Engineer: The target is sirohydrochlorin cobaltochelatase CbiX from Betaproteobacteria.

Target sequence: MPLDRDAIVLFAHGSRGARWSEPLLRLQAELLRSHPDLAVPIAYLELQPPTLEESLAALAASGKRRIAVAPVFWARGGHILDDLPGILAAFRQRCPDAEVQVLPVLSELPGITSFLAQAIAGMDAG

Starting minibinder: SKIELYEEFLEEAKENPNEETMDNLFLALLDALDYLKELSESGGSGEAKKEKKELKKIIKEMIEILIKAAKN

In silico complex, binder last:
């Protein structure tokens, strides 16, 4: 099923360890597997490139116009609430032909409670 | 080992519960669920069954912490 997006940026904190990146790469691969035409870059708030600003600029330069930002943050926090509006405002001013929308944080995703409940039930069944 | 790595993420989330440790814990949970699937497909050696049981306890605790954190 095609999405109403031509790009989804997986937006994470950034970290020092390579092991933190493996689940992000797996998530990226799953999105690409189910939606092979989707651009799914990984971008970071800090500590490592690319930044969200850089990733959004690159997507717009490559012709992507309907961009979603998927925060890989469990709950709403200061960084998500404080920094993101400025980043998006600057992007919209620079690339007015592109649309950017922020998806819910992980704990607010539709189906997350059902996913976790099913996982718990699987632990007890074994 | 993967179990030791998951325990490190779990311990960090318990000792220093904050935005970053919860995000890391969720990513560790995703990896742990995939690892559990791999162990279940690999067969039933005694070592694999013991590791699988331990992993299930860790995953359950990860989920409990994440659910509690989401309510706050």
């Amino acid at each position: 099923m095609p999405l109403d997006r031509d790009a989804i940026v997986l937006f994470a904190h950034g970290s020092r360890g390579a092991r933190w990146s493996e689940p992000l790469l797996r998530l990226q691969a799953e999105l690409l597997r189910s939606h092979p035409d989707l651009a799914v870059p990984i971008a970071y708030l800090e500590l490592q490139p690319p930044t969200l600003e850089e990733s959004l600029a690159a997507l717009a330069a490559s012709g992507k116009r309907r961009i979603a930002v998927a925060p890989v943050f469990w709950a709403r926090g200061g960084h998500i609430l404080d920094d993101l509006p400025g980043i998006l405002a600057a992007f919209r001013q620079r690339c007015p032909d592109a649309e950017v929308q922020v998806l819910p944080v992980l704990s607010e995703l539709p189906g997350i409670t059902s996913f976790l409940a099913q996982a718990i039930a699987g632990m007890d069944a074994g | 080992s993967k179990i030791e790595l998951y325990e490190e993420f779990l311990e960090e989330a318990k000792e220093n519960p904050n935005e970053e440790t919860m995000d890391n814990l969720f990513l560790a949970l995703l990896d742990a669920l995939d690892y559990l699937k791999e162990l279940s497909e690999s067969g039933g050696s005694g070592e694999a069954k013991k590791e699988k049981k331990e992993l299930k306890k860790i995953i359950k605790e990860m989920i409990e912490i994440l659910i509690k954190a989401a309510k706050n």

Analyst: Every structure and outcome here is computed, and none is confirmed by experiment.

Engineer: What does E19→D do in the binder's second helix?

Analyst: Predicted affinity is about the same, so the starting design remains the reference. The glutamate rests against target G77, while the shorter aspartate hydrogen-bonds to the backbone of target G78. Binder L5 also replaces N24 against target W20. These seem to be even trades.

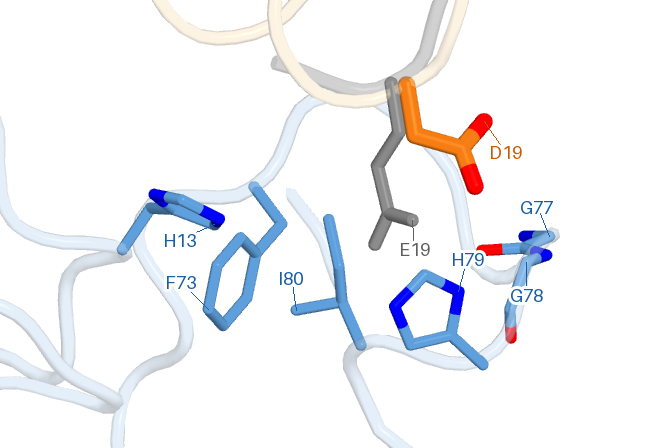
E19→D near target G77 and G78, with the old side chain gray, the new one orange and target residues blue. Here and below, any dashes link polar atoms that lie close in one sampled model; some don't hold up in repeat predictions, and the text doesn't count them.

Engineer: And E19→D + D23→S + I67→L?

Analyst: This variant is expected to be a stronger binder and becomes the reference, carrying all three substitutions forward. Binder D19 touches target G77 and I80. S23 sheds a charge but keeps the contact with target F73 and the hydrogen bond to the target's W74 backbone. In the third helix, L67 meets target L116 as isoleucine did. Since E19→D alone changes little, the other two may matter, but neither is isolated.

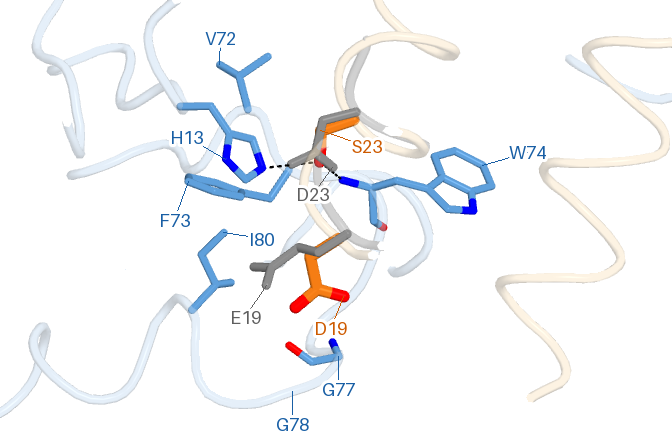
D23→S and E19→D beside target F73, W74, G77 and I80.

Engineer: What about E12→D, in the first helix?

Analyst: The modelled interface is essentially unchanged, and the reference stays. Neither acid makes a lasting contact with the target, which probably explains why length matters little here.

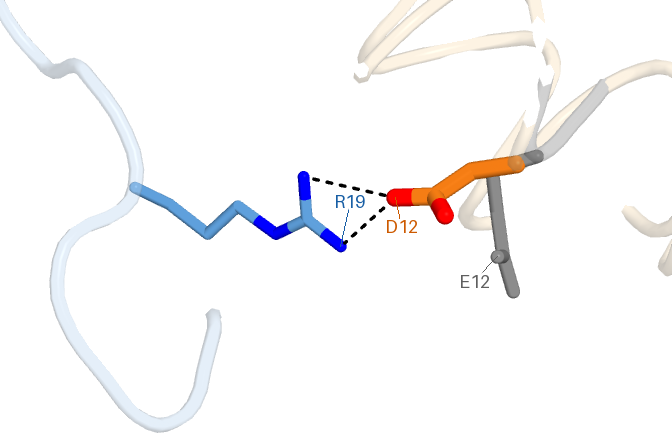
E12→D with target R19.

Engineer: Suppose it comes as K2→R + E12→D + A70→I.

Analyst: That performs about as well as the reference in silico and is not kept. Binder K2 sits near the like charge of target R26, whereas R2, like D12, has no stable partner. In the third helix, I70 keeps alanine's contact with target W74 and also reaches S107, without evident net benefit.

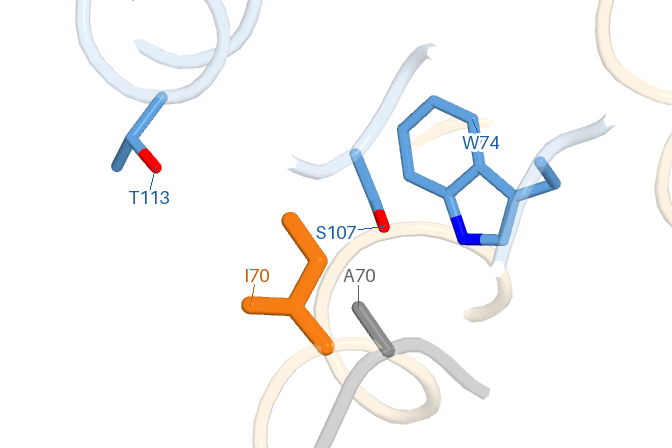
A70→I among target W74, S107 and T113.

Engineer: How does A70→I fare alone?

Analyst: Predicted affinity again holds level, so alanine stays. Both side chains lie against target W74. Elsewhere, binder D19 picks up target H79 and binder D34 touches target R26, so added contacts need not mean a better design.

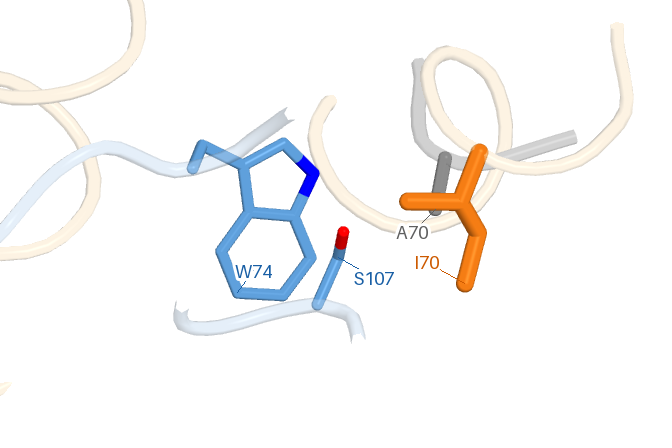
A70→I beside target W74 and S107.

Engineer: What happens with L27→V + L67→Y + A69→W?

Analyst: The modelled interface deteriorates, and the variant is dropped. In the second helix, the shorter V27 retains target P23 but loses V72. Y67 leaves target L116 to touch W74 and hydrogen-bond to T113, while W69 finds no regular partner where alanine grazed target W74. Binder M22 and S23 also lose their hold on that tryptophan. Disturbed hydrophobic packing may outweigh the new salt bridges to target R16 and R19, though no single substitution can be blamed.

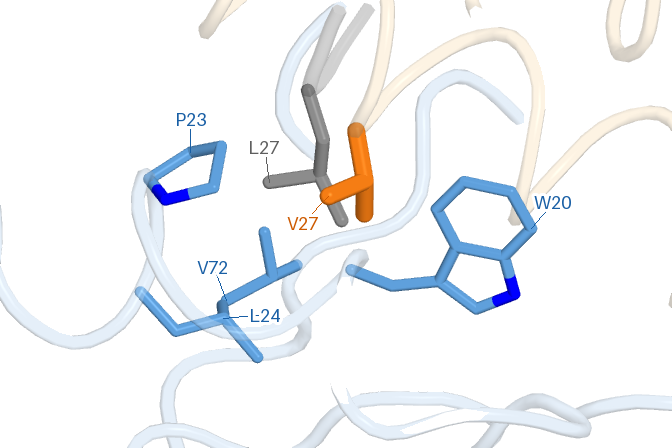
L27→V among target W20, P23, L24 and V72.

Engineer: And I59→V, in the third helix?

Analyst: There is no appreciable change in predicted affinity, and the reference stands. Valine still reaches target M123, suggesting that isoleucine's extra carbon is dispensable.

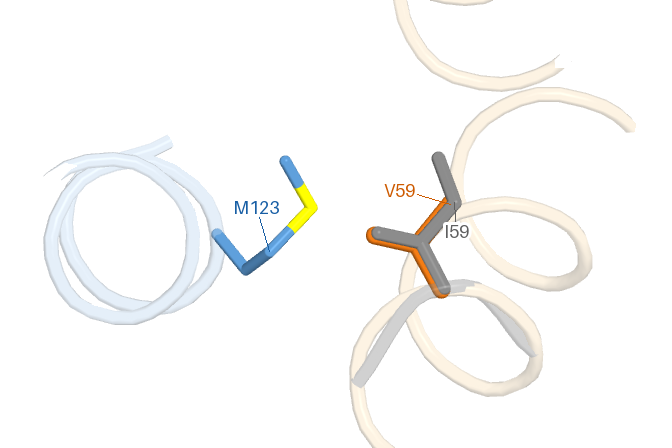
I59→V beside target M123.

Engineer: How about S23→I + A28→K + L67→I?

Analyst: It underperforms in silico and is set aside. I23 has no hydroxyl, and it exchanges serine's contacts with target F73 and the W74 backbone for V72 and L106. Binder A28 only brushed target W20, while K28 brings a positive charge near target R26. I67 scarcely reaches target L116, where leucine sat firmly. The lost hydrogen bond, repulsion and looser packing could each contribute.

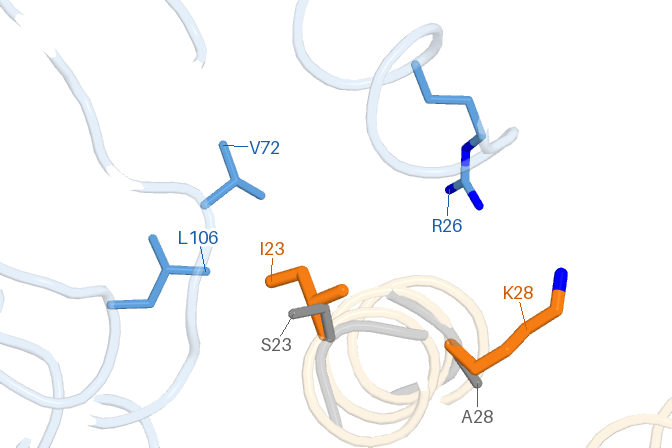
S23→I and A28→K with target R26, V72 and L106, the old binder laid onto the new pose.

Engineer: What comes of L5→E + I59→Y + L66→I?

Analyst: Predicted affinity is far lower, so none is kept. In the reference, these positions touch target W20, M123 and W74, respectively. The variant cannot be placed reliably on the target, leaving no new contacts to interpret. Adding charge, bulk or branching at these hydrophobic sites could plausibly spoil the fit.

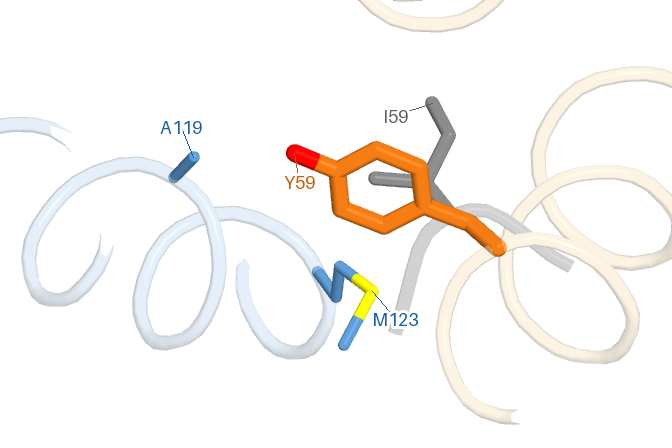
I59→Y with target A119 and M123.

Engineer: And L66→N by itself?

Analyst: A weaker binder is expected, and leucine stays. Binder L66 lies against target W74 and hydrogen-bonds to it through its own backbone. With asparagine, the binder's placement is uncertain. Asparagine has the same backbone groups, so losing the nonpolar side chain is the likelier cause.

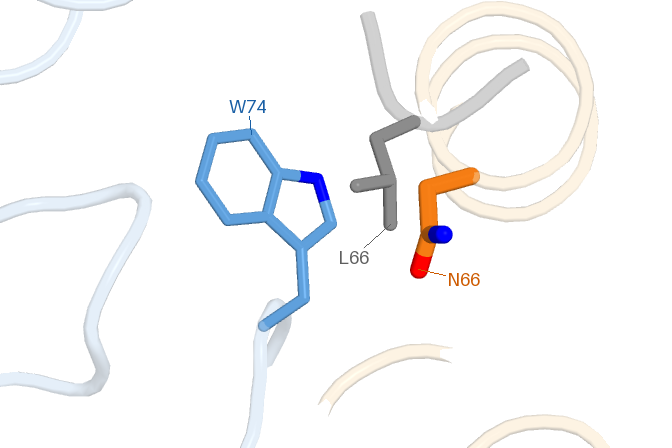
L66→N beside target W74.

Engineer: What does N24→L + I63→L + A69→I give?

Analyst: It gives lower predicted affinity, leaving the reference in place. Binder L24 gains a contact with target W20 that asparagine lacked. In the third helix, L63 keeps target I120 but shifts from L116 to A119, and I69 loses alanine's faint touch on target W74. The first helix also rearranges its contacts around target R19 and W20. These changes don't clearly explain the decline.

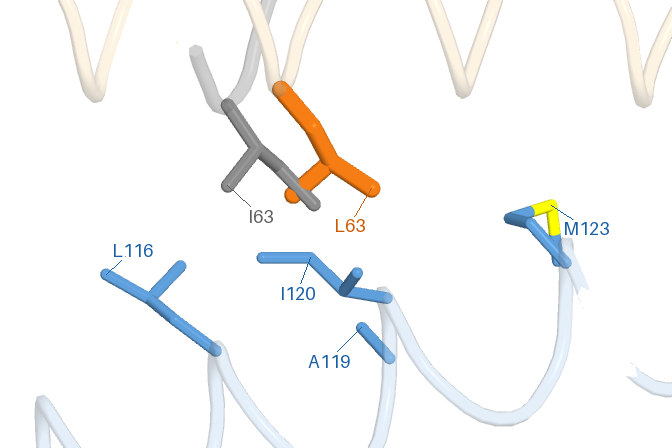
I63→L among target L116, A119, I120 and M123.

Engineer: How does A70→V compare?

Analyst: It roughly ties with the reference in silico and is not adopted. Valine touches target W74 just as alanine and isoleucine do, so the position appears to tolerate several nonpolar sizes.

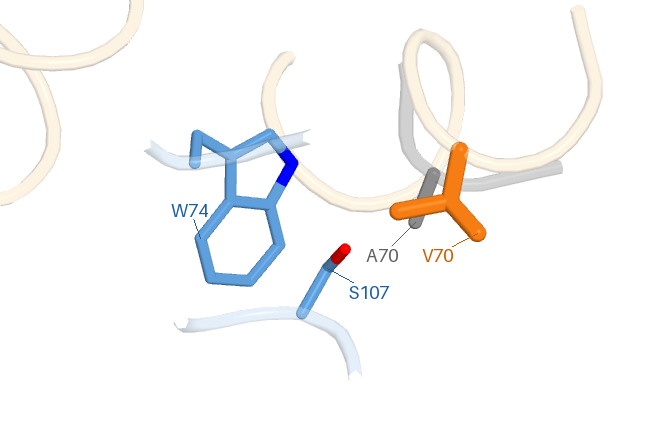
A70→V near target W74 and S107.

Engineer: What about F26→Y, in the second helix?

Analyst: Predicted affinity falls, so phenylalanine stays. Its ring sits among target W74, L106 and I112, and tyrosine loses the I112 contact. The only chemical addition is a hydroxyl, which this hydrophobic patch probably accommodates poorly.

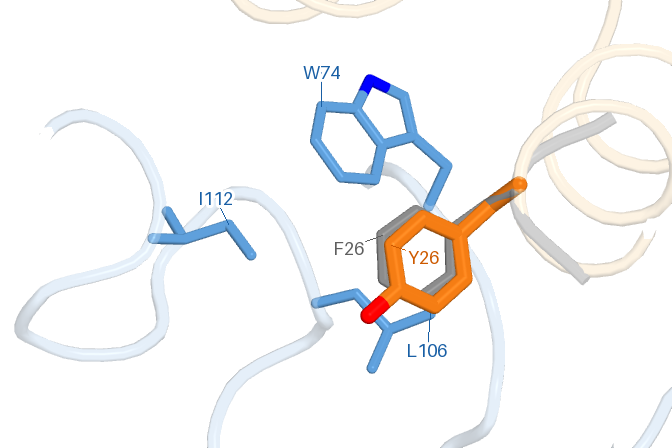
F26→Y among target W74, L106 and I112.

Engineer: And E20→K + F26→L + K56→Q?

Analyst: This variant is expected to bind more weakly and is discarded. Binder K20 touches target H13 as glutamate did. L26 gains target F73 but loses I112, and Q56 keeps target M123 while giving up lysine's hydrogen bond to the G126 backbone. Both replacements of binder F26 lose target I112, hinting that this contact matters, although the leucine's effect is not isolated.

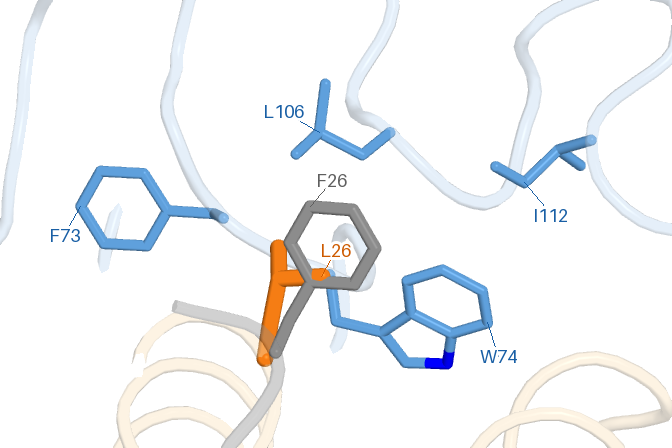
F26→L with target F73, W74, L106 and I112.

Engineer: What does I63→A do?

Analyst: Predicted affinity is far higher, and this becomes the reference. Isoleucine touched target L116 and I120, while alanine touches only I120. However, binder K60 now lies against target I120 and D124, and binder E64 also reaches I120, although the backbone hydrogen bond from binder L66 to target W74 is lost. A small side chain may let the third helix settle closer, which the bulky leucine tried earlier presumably would not allow.

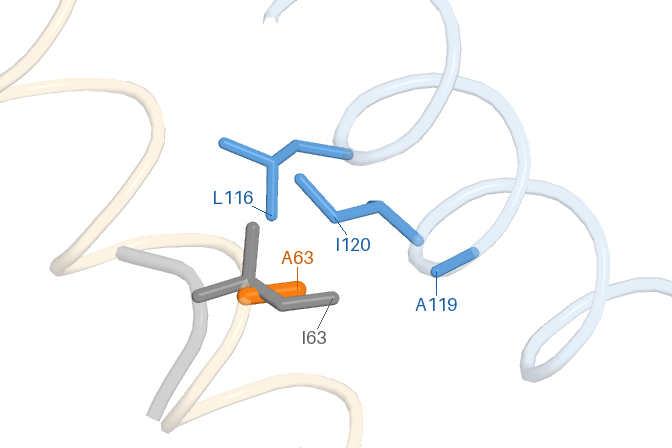
I63→A facing target L116, A119 and I120.

Engineer: From there, what about F9→M + E20→K + A70→I?

Analyst: The modelled interface improves, and all three enter the reference. In the first helix, flexible M9 touches target W20 and P23, where phenylalanine met R19 and W20. K20 stays against target H13, and I70 reaches target I112 as well as W74. Binder S23 loses its hydrogen bond to the target's W74 backbone, so that bond seems dispensable. Better nonpolar packing may explain the gain, but credit is unclear: A70→I was neutral earlier, and E20→K appeared in a variant that underperformed.

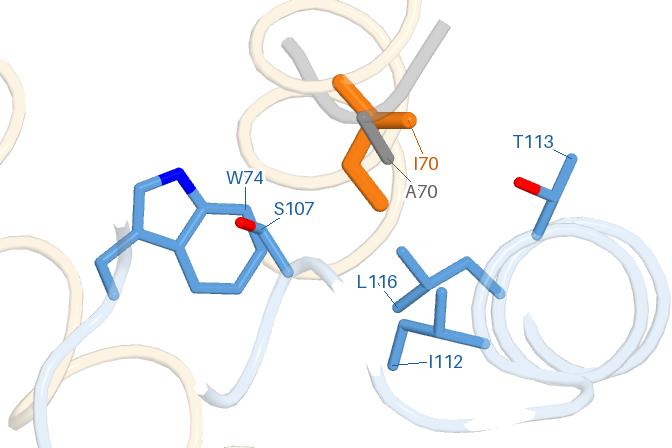
A70→I with target W74, S107, I112, T113 and L116.

Engineer: How does K2→Q + E12→Q + D31→Y turn out?

Analyst: It underperforms by a wide margin in silico and is not retained. Q2 removes a positive charge near target R26. However, Q12 loses glutamate's salt bridge to target R16 and only skims W20. In the second helix, Y31 still touches target P23 and R26 but cannot form aspartate's salt bridge to that arginine. Losing these charge pairs is a plausible cause, though their effects cannot be separated.

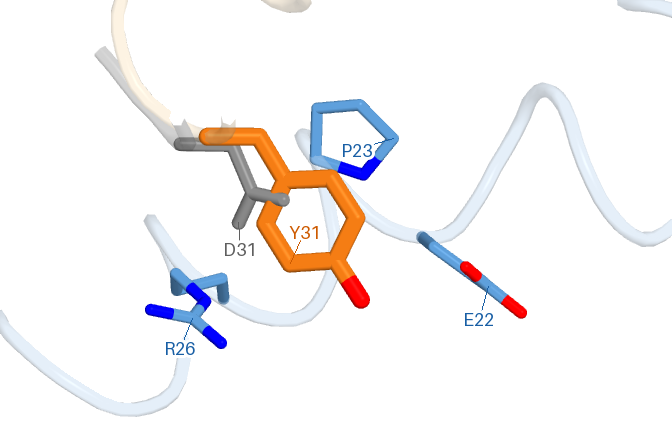
D31→Y beside target E22, P23 and R26.

Engineer: And D19→S + K20→M + L27→R?

Analyst: A much weaker binder is expected, so the reference holds. There, binder D19 hydrogen-bonds to target H13 and the backbone of W74 and A75, while touching F73, W74 and I80. Serine keeps only the I80 contact. M20 meets target H13 as lysine did. R27 keeps target L24, loses V72, and reaches P23 and W20, hydrogen-bonding to the latter's backbone. Dismantling the aspartate's network and placing a charge in a nonpolar patch may both be costly.

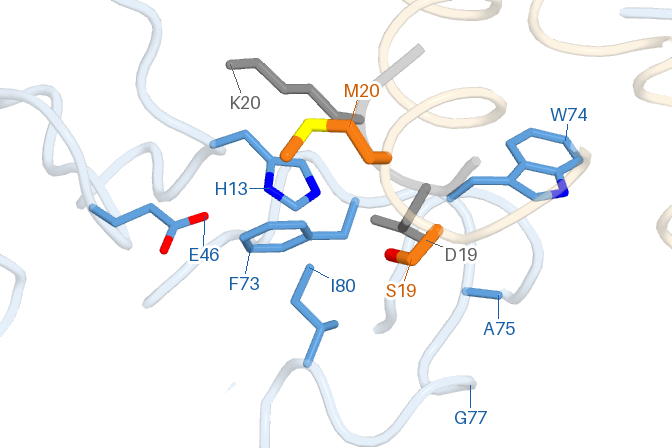
D19→S and K20→M near target H13, F73, W74, A75 and I80.

Engineer: Which design is best overall?

Analyst: It is the current reference, with F9→M + E19→D + E20→K + D23→S + I63→A + I67→L + A70→I. Its predicted affinity is far higher than the starting design's, and its interface is modelled with confidence.

Final sequence: SKIELYEEMLEEAKENPNDKTMSNLFLALLDALDYLKELSESGGSGEAKKEKKELKKIIKEMAEILLKAIKN

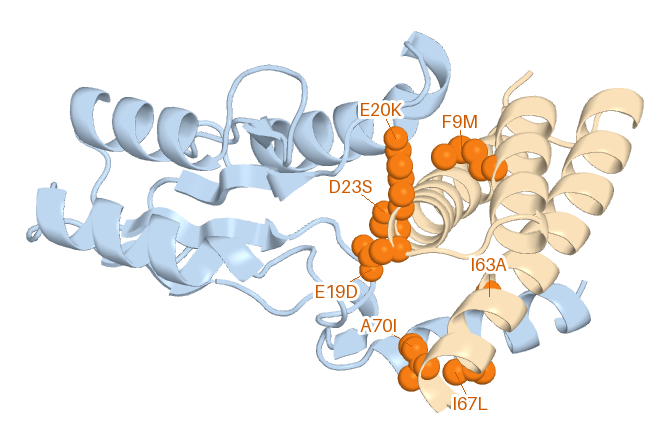
The whole final complex, with the target pale blue, the binder pale orange and side chains that differ from the start as orange spheres.

Engineer: What does this target want from a binder?

Analyst: The predictions favor a hydrophobic core around target W74, supplied by binder M22, F26, L66 and a nonpolar residue at 70, with F26 also reaching target L106 and I112. Binder L27 covers target L24 and V72, binder L30 and L33 cover target F115, and binder L67 meets target L116. Isoleucine or valine at binder 59 suits target M123. The clearest single gain comes from a small residue, alanine, at binder 63, opposite target I120.

Around that core, they favor binder D19 for hydrogen bonds to target H13 and the W74 and A75 backbone, with a small polar residue at binder 23. Binder L5 and M9 flank target W20, while the binder's E12, D31 and K60 pair with target R16, R26 and D124, respectively.

They argue against tyrosine at binder 26, asparagine at 66 and bulk at 63. With less certainty, because those substitutions came in groups, they also disfavor charges at binder 5 and 27, a positive residue at 28, and neutralizing the acids that face the target's arginines.